The starting design is a 74-residue minibinder that lays its second and third helices against hypoxanthine phosphoribosyltransferase from a Saprospiraceae bacterium.

Target sequence: MIEIQLVDKKFQLFIPNARILDKIDELAQQINRAYSGQQLEILVLLDGAKMFADTILPRLKFNYNAHYQQVKSYQGMHSGGAIQFDREFLNQFKGKNLLILEDIVDTGNTLKHLSTVLMAQNLEQLAIATLLYKPRQMKHSIPLNFIGFEIGPEFVVGFGMDYNECGRELKDIYHLKSQ

Starting binder sequence: MSLFEKLFEKFYEKIEDEDVKLFFLSYKNEAKKVVEDEDLNEEQIKNFLRIMIRQAELYVKIRDEKYGKKGRKQ

Computed backbone of the complex, before any changes:
């Protein structure tokens, strides 16, 4: 059993890097089949999805533009309802195929607001890819088109995902140990 | 019947693939909430529904490639 400690918590090896890379190869093949011969705009949701994006993008065999974007805080959603995006941000995707890359989808709150705004625009298509998905935590009906691993409710770190700013650089994925 | 309901039915009736229809239908209540909460106009509702169908088509295509196509009832 491989364990690590990050700050005040212990984590157990969950998904080794070799399995992550095999899954990313599989996802890339699916994406290549879906978008071969097309132009794709790819929206990478920082910071968590950076390692996933850096790993999968070189495997794509078609033309794309990558856009790395910080996700707005849930505090903005609480205080004002719908997330506001400036018009210039939205206009760049009109008429385009858009793929959102996420590291993990659990409740789906961030994606619900982002996809709502985008789907009201004149896009050609919208799709969502996530490396990890917690189906039992999902609170919204959001179409997830490319899913890597479906996992349980456990908190995870590694491969871009952190606990208190620690662990993003880990090549494996670990889950939090129960006490 | 609301504008959303009329447009949803129009888009639903044009879908030929039964699995795409089922996926599209399963999303109806969330789409209705979005349209009402965001006060979308007719053109925005059409965009939303059109993109929903394309997402549903992609979902079914990926599922079929992964698990094989399910038989359809006639």

On helix 2, binder F23, Y27 and E30 cover the target's S141–P143 loop. On helix 3, F48, I51 and M52 gather around target M119, L58 and I62 lie against target N145 and F146, and R54 and E65 form salt bridges with target E124 and R33. All structures and binding effects here are computed, not observed. Each step edits the parent, the best design so far.

L58I gives a binder predicted to be equivalent to the parent. The branched isoleucine gives up leucine's hold on target F146 and only grazes Q125 and N145. The pose shifts and helix 2 trades contacts, which may compensate. The parent stays.

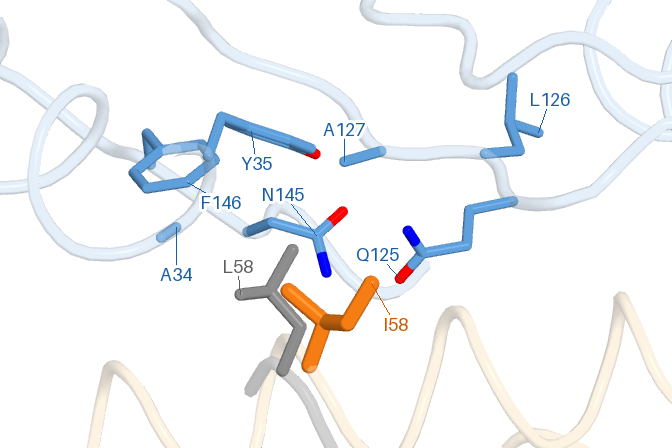
L58I near target Q125, N145 and F146, with the old side chain gray, the new one orange and target residues blue. The close-ups each come from a single predicted structure, whose polar contacts are dashed; only those that persist from model to model count as bonds in the text.

Think of R54H as a downgrade to predicted binding. Arginine forms a salt bridge with target E124 and hydrogen bonds to its backbone, while the shorter histidine bonds to Q125 instead. Binder R50 also loses its hydrogen bond to target N122, so the cost may be spread along helix 3.

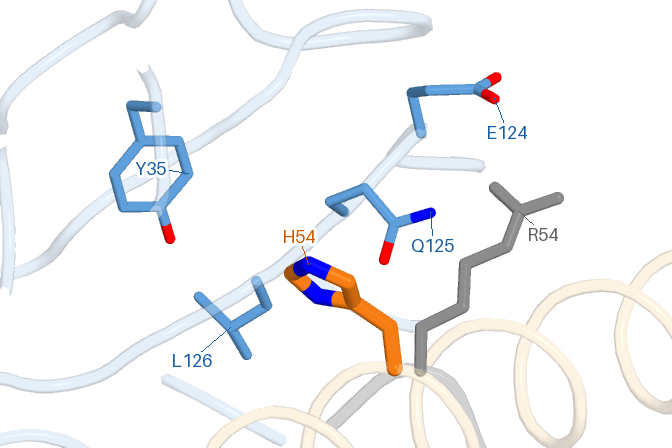
R54H beside target E124 and Q125.

For Y27W, the computed effect on binding is about null. Tyrosine spans target S141, I142 and P143, whereas tryptophan touches only P143. Binder F23 and Q55 lose contacts too, so the contacts do not explain the tie. The edit is not kept.

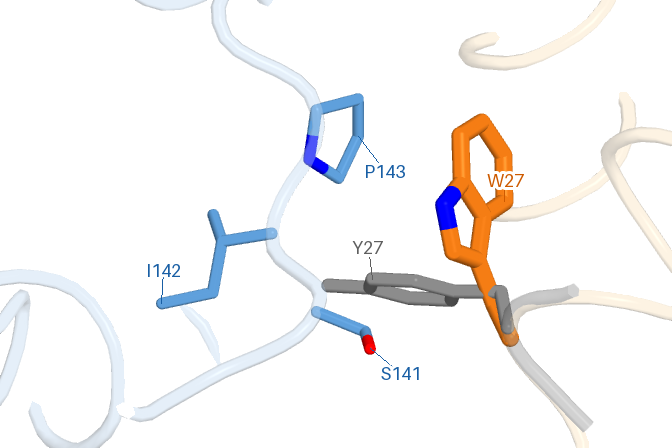
Y27W with target S141, I142 and P143.

Predicted affinity after I51W turns out far lower. Isoleucine nestles among target M119, L123 and L126, and with tryptophan no reliable pose emerges. This hydrophobic hollow probably lacks room for a double ring.

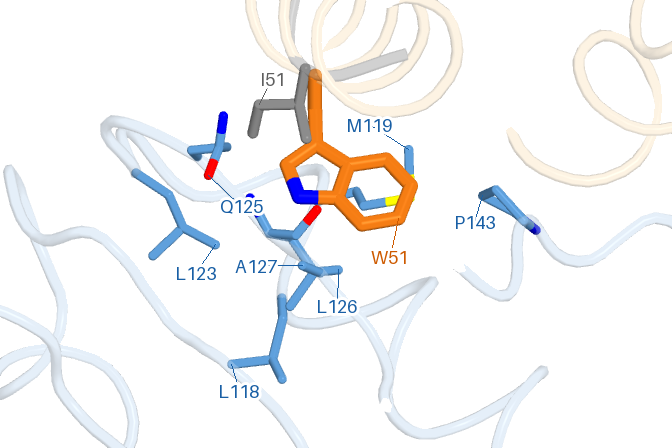
I51W laid onto the parent's pose, among target M119, L123 and L126.

The modelled effect of D39G on binding is positive. Neither residue, in the loop between helices 2 and 3, touches the target steadily. Glycine's flexibility may let helix 2 resettle: binder F23 gains target S141 and I142, and S26 gains a hydrogen bond to target K112, while Y27 and E30 give up contacts around S141. This variant becomes the parent.

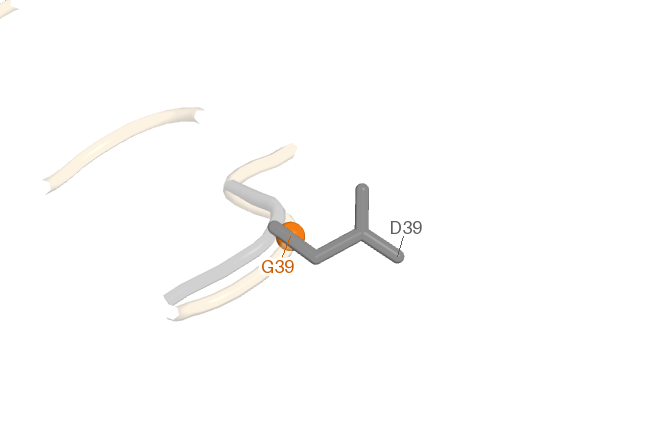
D39G, with the old binder laid onto the new pose and no target residue near enough to draw.

At a glance, I62V seems to help predicted binding. Both side chains rest against target F146, so the contacts offer no explanation, though a smaller nonpolar group may fit more easily. V62 is carried forward alongside G39.

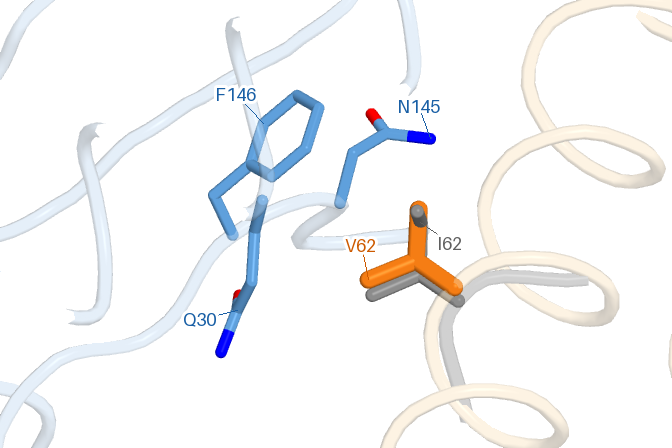
I62V near target N145 and F146.

The Q55F variant is predicted to be a badly impaired binder. Glutamine lies against target L126 and P143 and hydrogen bonds to the P143 backbone. Phenylalanine makes no lasting contact, and the binder adopts a different pose. A rigid ring that cannot donate that bond probably does not suit this spot.

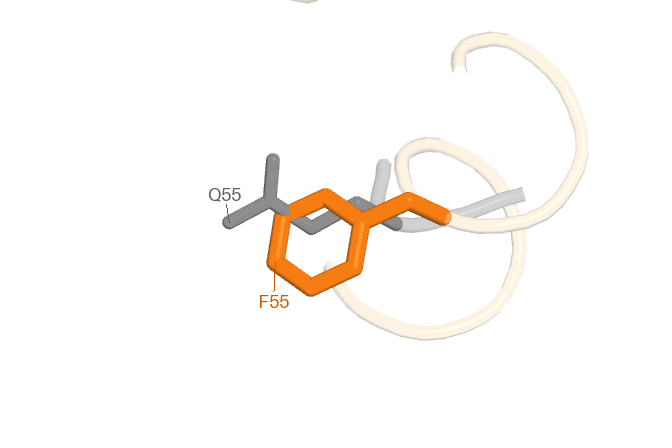
Q55F, with the old binder laid onto the new pose and no target residue close enough to show.

Think of L22F as a neutral edit for modelled binding. Either residue on helix 2 touches only target S141, a small polar side chain that presumably offers a ring little extra to grip. L22 stays.

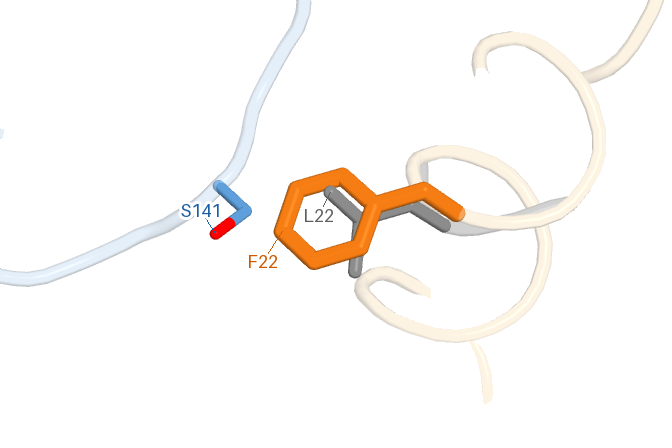
L22F next to target S141.

The expected effect of Y59E on binding is strongly unfavorable. In the parent, tyrosine covers target P143 and L144, but glutamate reaches only P143. The pose shifts, and binder F23 comes off the target's S141–P143 loop. Swapping a broad ring for a charge beside nonpolar residues is the likely cause.

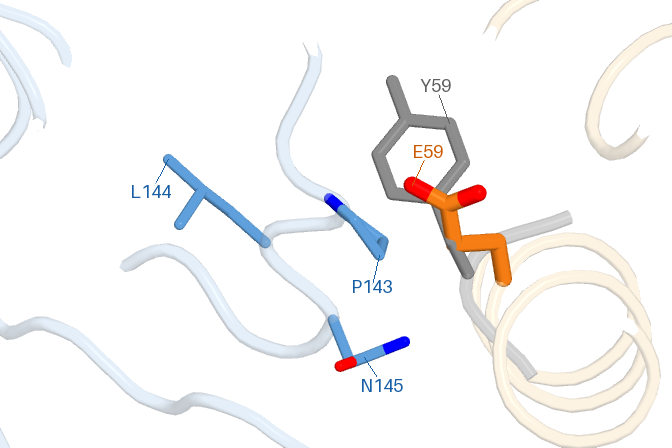
Y59E with target P143, L144 and N145.

Computed affinity following F23L comes out lower. Phenylalanine stretches across target S141, I142 and P143, while leucine keeps no steady contact. Binder S26 loses its hydrogen bonds to target K112 and S141, and a new salt bridge from binder E30 to K112 apparently cannot make up the difference.

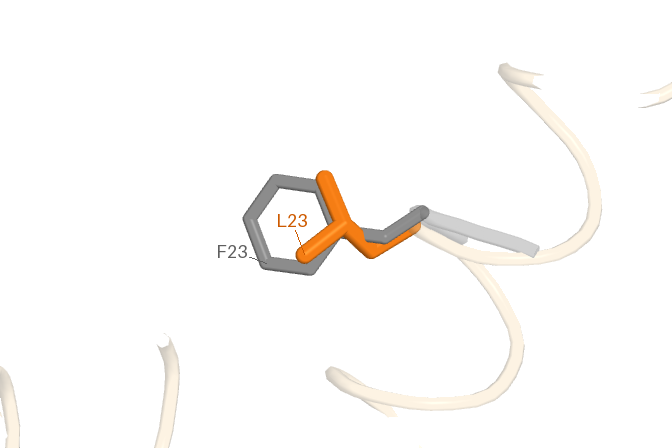
F23L, with the old binder laid onto the new pose and no target residue within drawing range.

The effect of L58M on predicted binding is neutral. Methionine keeps target F146 and exchanges N145 for Y35 and A127. This patch seems to accept nonpolar side chains of different shapes, and the parent keeps L58.

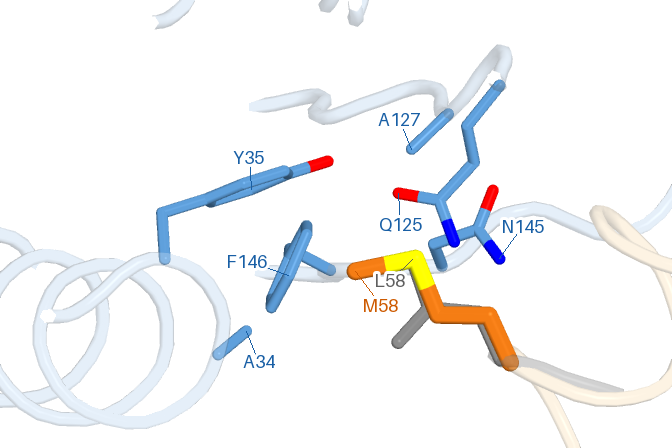
L58M among target Y35, A127, N145 and F146.

F48M seems to help binding in the model. Both residues touch target T116, M119 and A120, but flexible methionine may let the surfaces close more snugly. Binder L40 now reaches target A120, I51 gains target L126, and Q55 adds a hydrogen bond to target N145. M48 joins G39 and V62 in the parent.

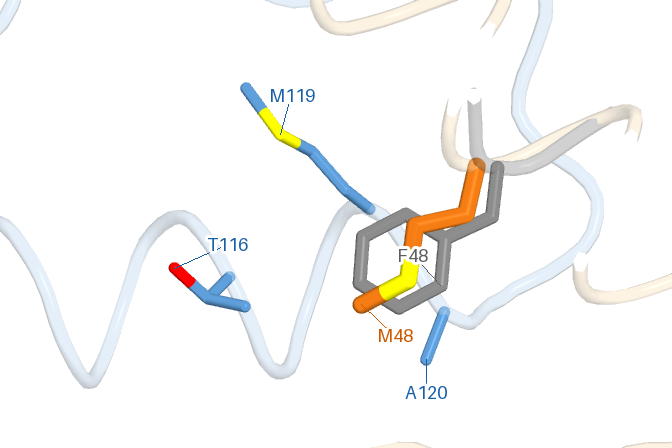
F48M against target T116, M119 and A120.

F23L, now made alongside M48, yields a binder predicted to be impaired. Leucine holds target P143 this time but misses S141 and I142, and binder I51 loses target L126. Both parents thus suggest that covering this loop takes the ring's breadth.

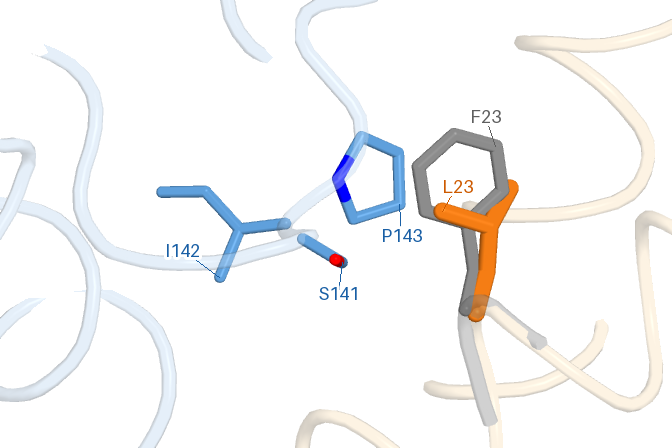
F23L with target S141, I142 and P143.

R54F counts as a neutral edit for predicted binding and is not kept. Phenylalanine abandons the salt bridge and hydrogen bond to target E124 and leans on Q125. The salt bridge therefore looks dispensable, at least in this parent. Histidine also moved to Q125 yet fared worse in an earlier parent, and the contacts do not settle why.

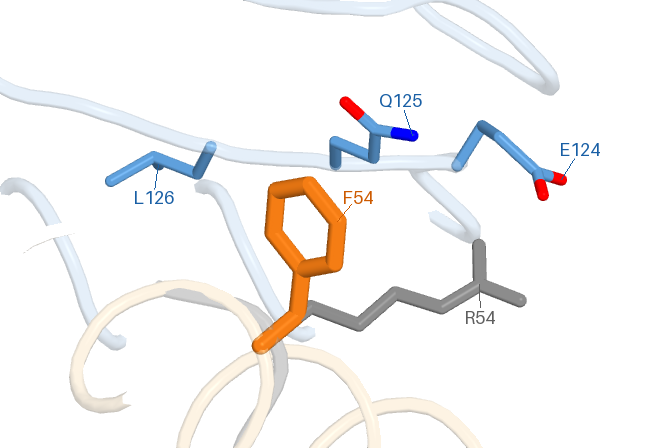
R54F beside target E124 and Q125.

For L58K, the modelled effect on binding is very unfavorable. Lysine leaves target N145 and F146 and hydrogen bonds to the L126 backbone, while binder S26 and N47 lose hydrogen bonds to the target. One new bond probably cannot repay the cost of putting a charge in a largely nonpolar patch.

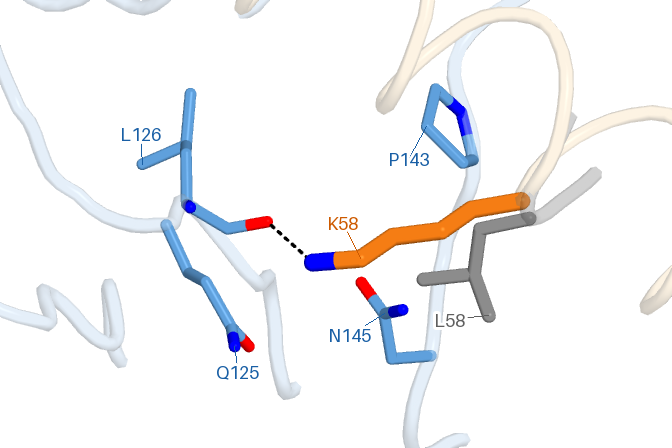
L58K near target Q125, L126 and N145, with the old binder laid onto the new pose.

Predicted affinity after Y59F is essentially unchanged. Phenylalanine covers target P143 and L144 as tyrosine does. Set beside Y59E, this suggests that the ring matters and the hydroxyl adds little. Y59 stays.

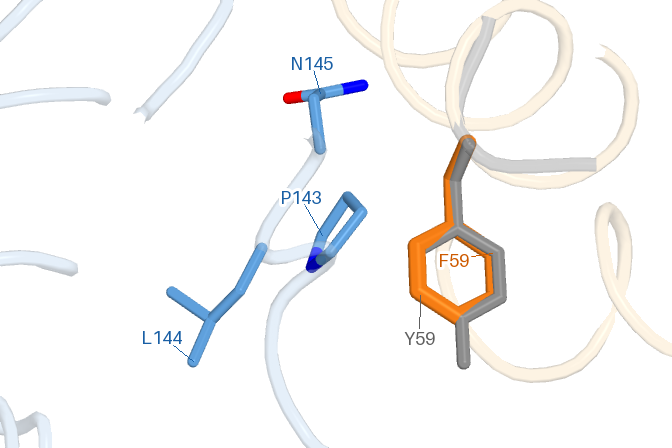
Y59F with target P143, L144 and N145.

The computed effect of L58T on binding is negative. Threonine loses target F146 and merely brushes Q125 and N145, and binder I51 slips off target L126. Isoleucine made similarly faint contacts without penalty in an earlier parent, so threonine's smaller size and polarity are the likelier culprits.

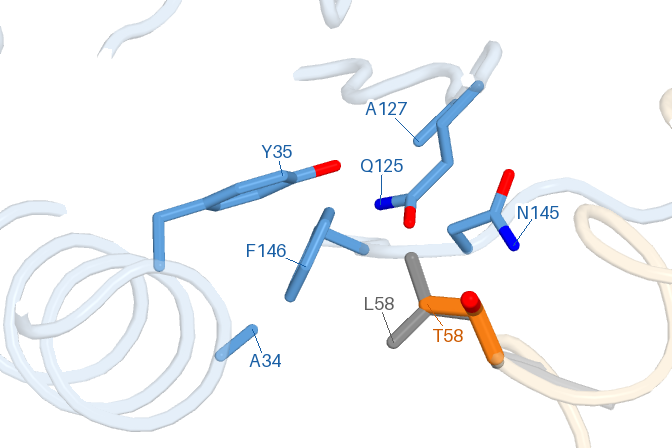
L58T near target Q125, N145 and F146.

The best design overall is D39G+F48M+I62V. It is predicted to bind far better than the starting design, with a confidently modelled interface.

Final binder sequence: MSLFEKLFEKFYEKIEDEDVKLFFLSYKNEAKKVVEDEGLNEEQIKNMLRIMIRQAELYVKVRDEKYGKKGRKQ

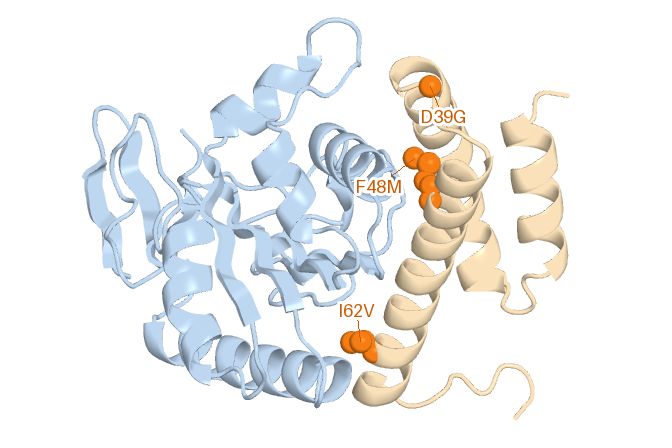
The final complex, with the target pale blue, the binder pale orange and the side chains that differ from the start as orange spheres.

For this target, the predictions favor close nonpolar packing around M119 and along the S141–F146 loop. Binder position 51 suits isoleucine, with M48 and M52 also enclosing target M119, and methionine does better than phenylalanine at 48. Aromatic rings at binder 23 and 59 cover the target loop around P143, and either tyrosine or phenylalanine serves at 59. Binder Q55 supplies hydrogen bonds to that same loop. Near target F146, the models prefer leucine, isoleucine or methionine at binder 58 and valine at 62. Glycine is favored at binder 39, away from the contact surface, while 22 and 27 each tolerate a larger aromatic side chain and 54 accepts arginine or phenylalanine.

The predictions argue against tryptophan at binder 51, phenylalanine at 55, a charged or small polar residue at 58, glutamate at 59, leucine at 23 and histidine at 54.